Target, the bacterial DNA-binding protein Ner: MNGNEVINHVDWHRIDIVAAIHKAGFTMRELSTAAGLAPDTLKNALHRHYPKGERIIADVLGTMPEHIWPSRYSYKRRM
Starting binder, a nanobody numbered sequentially along its chain, and the first reference: EVQLVESGGGVVQPGGSLRLSCVASRINFRIAVMAWYRQTPGNQRDWLATINKLGITKYADSVKGRFTVSRDNAKNTVYLQMNSLRPEDTALYYCRDLILQYWGQGTLVTVSS

This is the structural model for those sequences.
């Protein structure tokens, strides 16, 4: 992460995001309820632009939303 | 409601050590992902360290090897052990719950002779 200055232009596959969350000790539903959301709300970030959910996921995974979903943030990051 | 209360800040000489504490209330601390940040005047808050519910830690390069984050789930507390302190470590230190996105109020650390 620290030595990688090139931004990946391809969004992470949904399966890889879910796997990373599992490695951090959560299911998607558990993380959603832990964040004070309905059980199925956080997973919306996997399917469409949802800035709040994207921030929660990225912070929990120790990265930035634009690293996980470059296509959703590409204009802001490449300026 | 949710409260994160930092303590342990103070004045210390260069080369000294401090241990900060952050006590969390009204959260499920066992599953929390907790982080430490710091802020100097005129700057954004800088991330320093994170610890997840599994005890896995991650550190910013600027503090790696000098700072250690730890947690005690029985006390709902996350700690930041700061060693080999330098004048540039002078800042307001915050803990944060990364799942709920809540900040503490901060504790001031001053490293000065």
């Amino acid at each position: 992460m620290n030595g990688n200055e090139v931004i990946n232009h391809v969004d992470w596959h949904r399966i890889d995001i879910v796997a990373a969350i599992h490695k951090a000790g959560f299911t998607m539903r558990e993380l959603s309820t832990a964040a004070g959301l309905a059980p199925d709300t956080l997973k919306n970030a996997l399917h469409r632009h949802y800035p709040k959910g994207e921030r929660i996921i990225a912070d929990v995974l120790g990265t930035m939303p634009e690293h996980i979903w470059p296509s959703r943030y590409s204009y802001k990051r490449r300026m | 409601e949710v409260q994160l209360v930092e303590s342990g800040g103070g004045v210390v000489q260069p080369g000294g050590s401090l241990r900060l504490s952050c006590v969390a209330s009204r959260i499920n601390f066992r599953i929390a992902v907790m982080a430490w940040y710091r802020q100097t005047p005129g700057n954004q808050r800088d991330w320093l360290a994170t610890i997840n519910k599994l005890g896995i830690t991650k550190y910013a390069d600027s503090v790696k090897g000098r700072f250690t984050v730890s947690r005690d789930n029985a006390k709902n507390t996350v700690y930041l052990q700061m060693n080999s302190l330098r004048p540039e470590d002078t800042a307001l230190y915050y803990c944060r719950d990364l799942i709920l996105q809540y900040w503490g109020q901060g504790t001031l650390v001053t490293v000065s002779s």
No binding measurements underlie this account; the structures and the effects of every change are computed predictions.

The variant with L to P at position 54 and I to H at position 99 was predicted to bind the target far less well than the reference. In the reference, L54 in CDR2 rested against target A24, while I99 in CDR3 sat among target F26, L31, A34 and A35. Neither new side chain could be placed reliably. Histidine is more polar than isoleucine and probably suited that greasy pocket poorly, though the two changes were not separated. The starting design remained the reference.

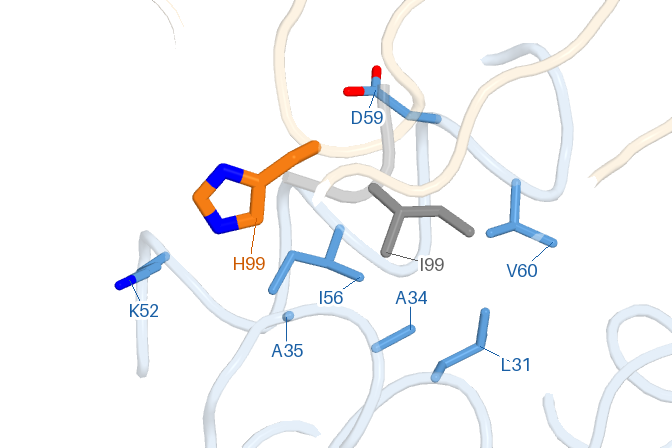
Close-up of I to H at position 99, with the old side chain in gray, the new one in orange and target residues, including L31, A34 and A35, in blue. Dashes in these pictures mark polar contacts in a single prediction; the text counts only contacts that most of the models share.

Binding of the nanobody after N to M at position 52 and I to L at position 99 was predicted to be worse than that of the reference. N52, in CDR2, had made only marginal contact with target A24, whereas I99 filled the pocket formed by F26, L31, A34 and A35. The model gave no dependable contacts for M52 or L99. Leucine is as greasy as isoleucine, so polarity cannot account for the loss, and either change could be responsible. The reference was unchanged.

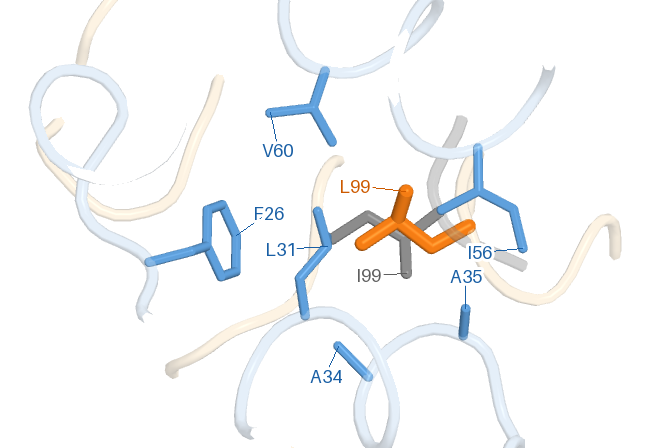
Close-up of I to L at position 99, with target F26, L31, A34 and A35 among the residues drawn.

Binding was evaluated for L to D at position 98 together with I to M at position 99, a pair predicted to hurt binding badly. Both residues lie in CDR3: L98 had packed against target D59, and I99 against F26, L31, A34 and A35. The new contacts could not be modelled with confidence. A likely contributor was D98, which would bring a negative charge towards the negative charge of target D59. The starting design was kept.

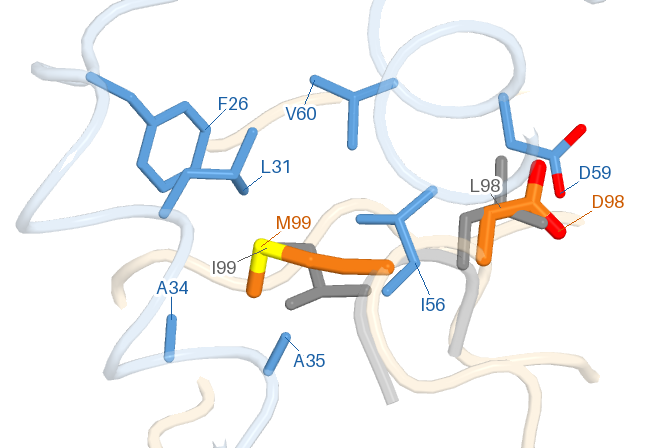
Close-up of L to D at position 98 and I to M at position 99, laid onto the earlier design's pose, with target D59, F26 and L31 among the residues drawn.

Against the target, the form with L to M at position 98 and L to A at position 100 was predicted to perform far worse than the reference. L98 had lain against target D59 and L100, also in CDR3, against target A35. No trustworthy arrangement emerged for either replacement. Alanine is much smaller than leucine, so lost contact area at position 100 may have contributed, but the pair leaves the cause open. The reference stayed in place.

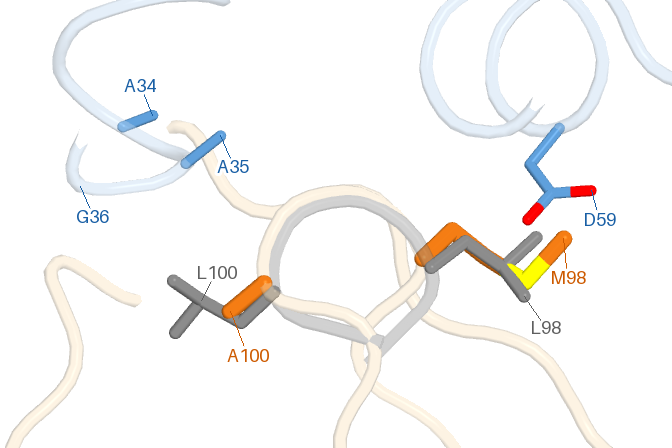
Close-up of L to M at position 98 and L to A at position 100, with target A34, A35, G36 and D59 drawn.

Record for L to Y at position 54 and K to I at position 58. Predicted outcome: a large loss of affinity. Both positions are in CDR2. L54 had packed on target A24, and the K58 side chain had hydrogen-bonded to the backbone of target G62. The variant's contacts were not reliably predicted. Isoleucine's side chain cannot form a hydrogen bond, which may explain part of the loss; the effect of Y54 remains unresolved. Neither change was carried forward.

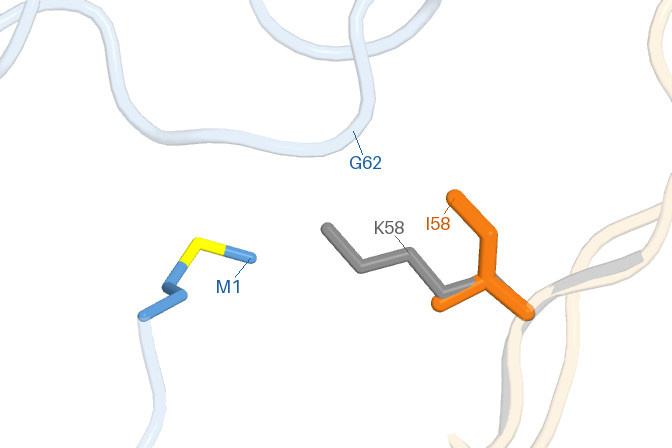
Close-up of K to I at position 58, laid onto the earlier design's pose, with target M1 and G62 drawn.

The double substitution of V to I at position 33 and K to R at position 53 was predicted to reduce affinity for the target greatly. V33, in CDR1, had touched target F26 and V60. K53, in CDR2, had hydrogen-bonded to the backbone of G25 and packed on G25 and F26. Neither replacement had a well-defined modelled position. Both changes preserved the general character of the side chain, so the loss points to a demand for close fit rather than charge or greasiness alone. The reference did not change.

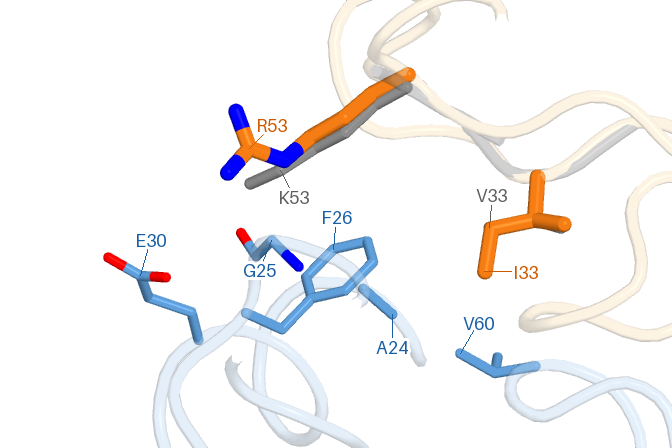
Close-up of V to I at position 33 and K to R at position 53, laid onto the earlier design's pose, with target G25, F26 and V60 among the residues drawn.

The variant with K to T at position 53 and R to N at position 96 was predicted to bind the target far more weakly than the reference. K53 had bonded to the backbone of target G25 and lain against F26; R96, in CDR3, had only grazed target D59. The replacements' contacts were left uncertain. Threonine is shorter than lysine and may not have spanned the same contacts, while N96 removed a positive charge near D59. The starting design again stood.

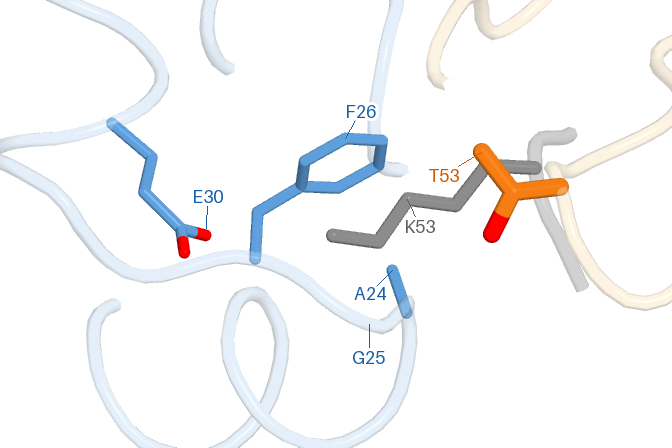
Close-up of K to T at position 53, with target A24, G25, F26 and E30 drawn.

Binding of the nanobody after N to M at position 52 and K to V at position 53 was predicted to be far worse than that of the reference. N52 had contributed little beyond a slight touch on target A24, but K53 had both a hydrogen bond to the G25 backbone and packing on G25 and F26. The model did not settle on contacts for the new pair. Valine's side chain cannot hydrogen-bond, a plausible reason for part of the loss. Both changes were dropped.

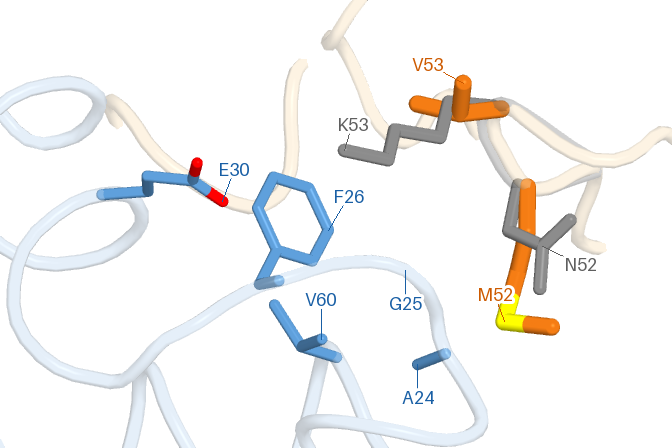
Close-up of N to M at position 52 and K to V at position 53, laid onto the earlier design's pose, with target A24, G25 and F26 among the residues drawn.

Binding was evaluated for R to K at position 96, a single change predicted to help binding greatly. R96 had made only slight contact with target D59, whereas K96 formed a salt bridge with it. Since both side chains are positively charged, the gain probably reflects a better fit of lysine to this site, not charge alone. The K96 design became the reference.

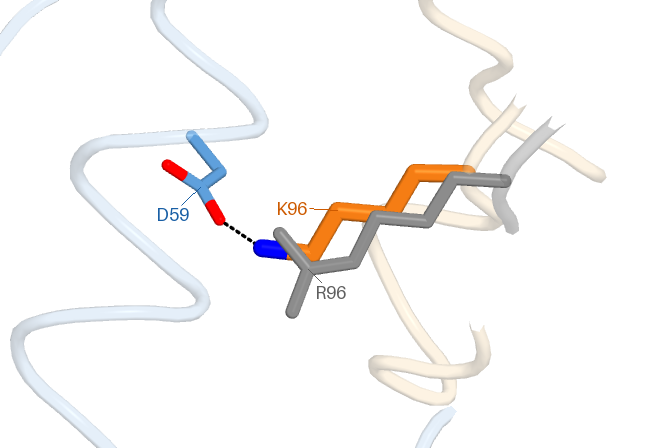
Close-up of R to K at position 96, with target D59 drawn.

Against the target, the form with K to W at position 58 and K to H at position 96 was predicted to perform far worse than the reference. K58 had hydrogen-bonded to the backbone of target G62, and K96 had held its salt bridge with D59. No firm contacts were predicted for W58 or H96. Histidine is less reliably charged than lysine, which may have weakened the pairing with D59, although bulky W58 could also have been at fault. The K96 design remained the reference.

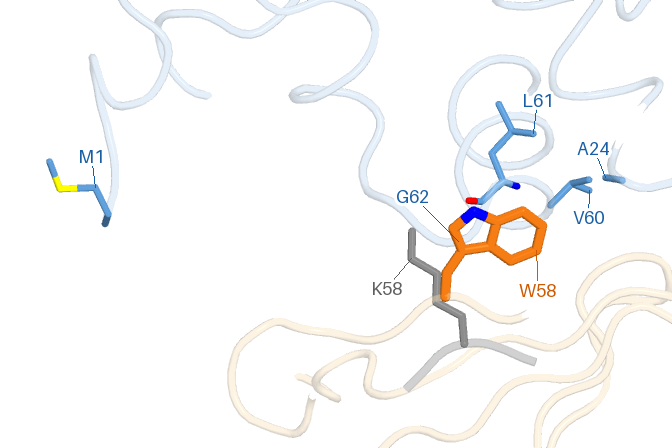
Close-up of K to W at position 58, with target V60, L61 and G62 among the residues drawn.

Record for L to F at position 54 and I to D at position 56. Predicted outcome: a gain of affinity. In CDR2, L54 had packed on target A24; F54 reached both A24 and G25. Neither the binder's I56 nor D56 made a steady contact with the target. The broader aromatic surface at position 54 may have helped, but the contacts do not reveal what D56 contributed. Both changes entered the new reference.

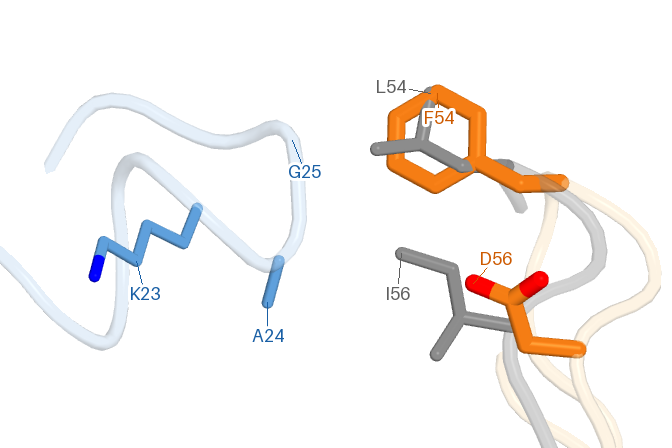
Close-up of L to F at position 54 and I to D at position 56, with target K23, A24 and G25 drawn.

The double substitution of K to I at position 53 and K to R at position 96 was predicted to reduce affinity for the target greatly. It replaced the K53 side chain that bonded to the G25 backbone and packed on F26, along with the K96 partner of target D59. The resulting contacts were not modelled convincingly. Isoleucine cannot supply the side-chain hydrogen bond, a probable part of the cost, with the share due to R96 unknown. The reference kept both lysines.

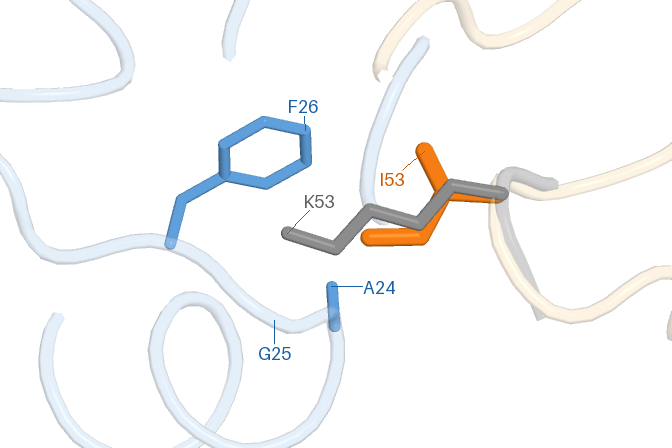
Close-up of K to I at position 53, laid onto the earlier design's pose, with target A24, G25 and F26 drawn.

The variant with L to F at position 98 was predicted to bind the target about as well as the reference. L98 and F98 both packed against target D59 from CDR3. The retained contact is consistent with the similar result, suggesting that this position can accept an aromatic ring without clear benefit. L98 was retained.

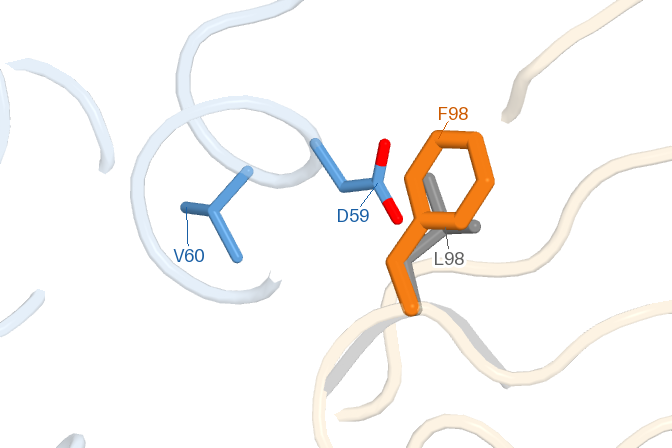
Close-up of L to F at position 98, with target D59 and V60 drawn.

Binding of the nanobody after F to W at position 54 and I to R at position 99 was predicted to be far worse than that of the reference. F54 had covered target A24 and G25, and I99 had occupied the pocket of F26, L31, A34 and A35. The new side chains had no dependable placement. Arginine's charge was probably unwelcome among those greasy residues, but W54 was not tested separately. The reference was left as it was.

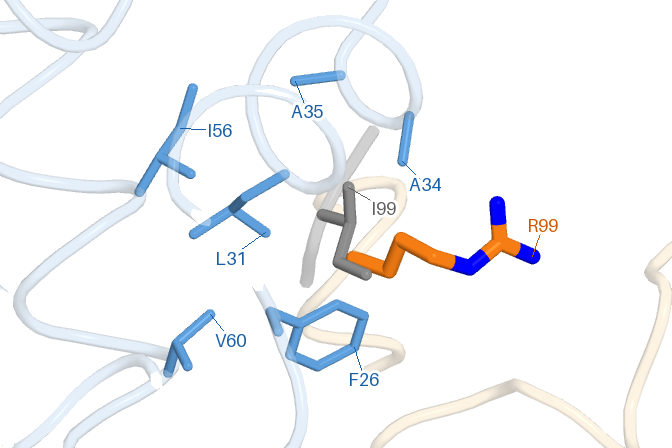
Close-up of I to R at position 99, with target F26, L31, A34 and A35 among the residues drawn.

Binding was evaluated for I to R at position 99 with L to F at position 100, a pair predicted to hurt binding severely. I99 had packed among target F26, L31, A34 and A35, with L100 beside A35. Neither R99 nor F100 could be positioned confidently. A charged side chain again seems a poor match for the pocket, while the larger ring at position 100 may have added difficulty. Neither change was adopted.

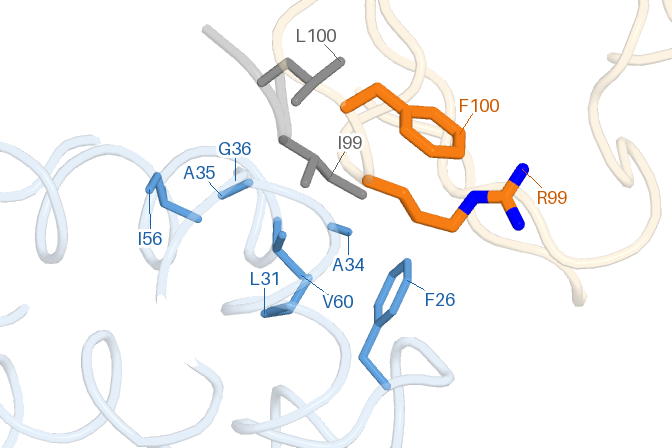
Close-up of I to R at position 99 and L to F at position 100, with target F26, L31, A34 and A35 among the residues drawn.

Against the target, the form with F to L at position 54 and L to A at position 98 was predicted to perform better than the reference. L54 kept the contact with target A24 but gave up G25, while A98 packed on both D59 and V60. Elsewhere, V33 gained contact with V60 and W47 with G62, though K96 now also lay near the like-charged R55. The smaller A98 may have allowed a closer fit, but the gain belongs to the pair. The new reference carried L54 and A98, and retained D56 and K96.

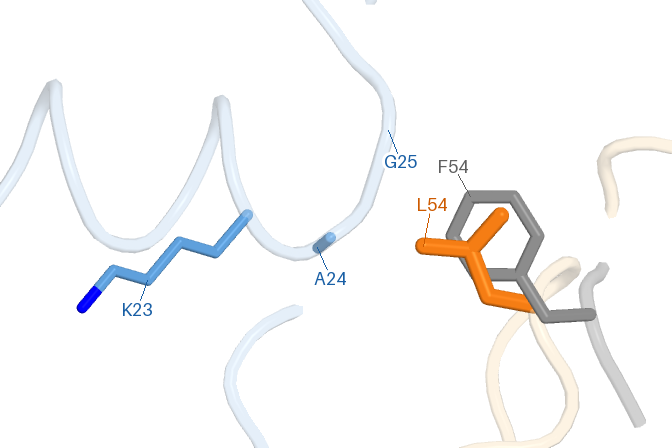
Close-up of F to L at position 54, with target K23, A24 and G25 drawn.

Record for A to E at position 98. Predicted outcome: a large loss of affinity. Both A98 and E98 packed on target D59 and V60, but glutamate placed a negative charge near the negative D59. That repulsion is the likeliest reason for the loss, even though K96 no longer sat close to the like-charged R55. A98 was kept.

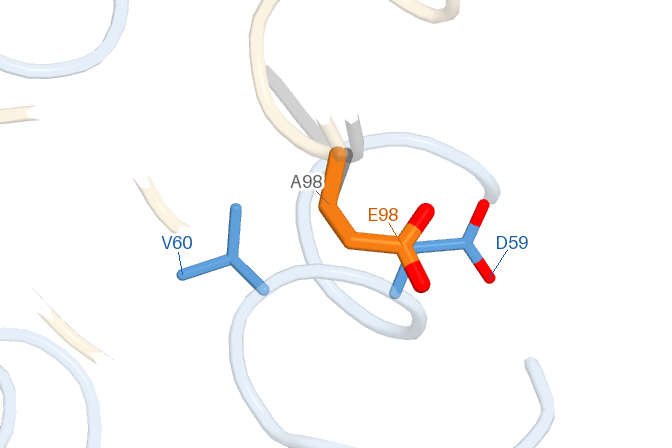
Close-up of A to E at position 98, with target D59 and V60 drawn.

The L to I substitution at position 100 was predicted to be nearly neutral with respect to affinity for the target. L100 had packed against target A35; I100 made only light contact with A34. The two side chains are equally greasy and similar in size, which may be why the shift cost little. The reference kept L100.

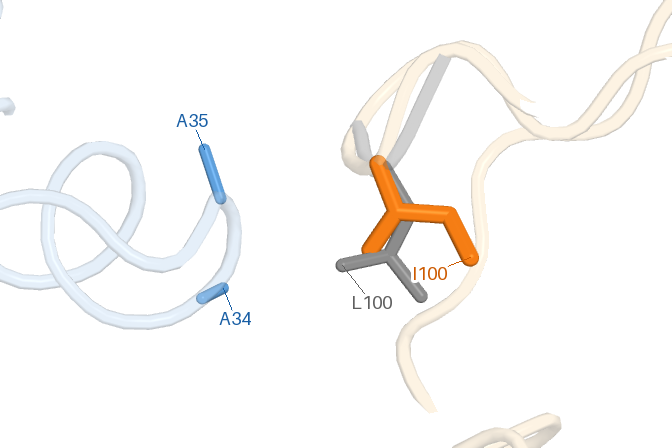
Close-up of L to I at position 100, with target A34 and A35 drawn.

The best design overall was therefore the one carrying I to D at position 56, R to K at position 96 and L to A at position 98, with a predicted affinity far better than that of the start.
Final binder: EVQLVESGGGVVQPGGSLRLSCVASRINFRIAVMAWYRQTPGNQRDWLATINKLGDTKYADSVKGRFTVSRDNAKNTVYLQMNSLRPEDTALYYCKDAILQYWGQGTLVTVSS

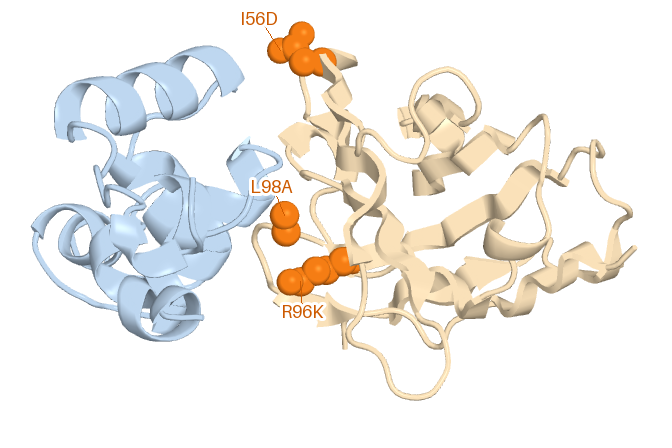
The whole final complex, with the target in pale blue, the binder in pale orange and the side chains that differ from the start as orange spheres.

For this target, the predictions favor a greasy CDR3 centre flanked by well-placed lysines. Position 99 is best left as isoleucine, facing target F26, L31, A34 and A35; every replacement there came with a loss, though always alongside another change. Position 100 accepts leucine or isoleucine. Position 96 favors lysine, which pairs with target D59, and the direct change from arginine is the clearest gain. Position 98 suits a small, uncharged side chain beside D59 and V60; glutamate was clearly unfavorable, and aspartate appeared in a losing pair.

In CDR2, K53 and K58 are worth keeping for their hydrogen bonds to the target backbone, at G25 and around L61 and G62, although their replacements were tested only in pairs. Position 54 works with leucine or phenylalanine against A24. D56 accompanied a gain that its contacts do not explain. V33, against F26 and V60, also merits caution, since its only replacement was part of a losing pair. Above all, the predictions advise against negative charge near D59 and against polar or charged groups in the pocket around I99.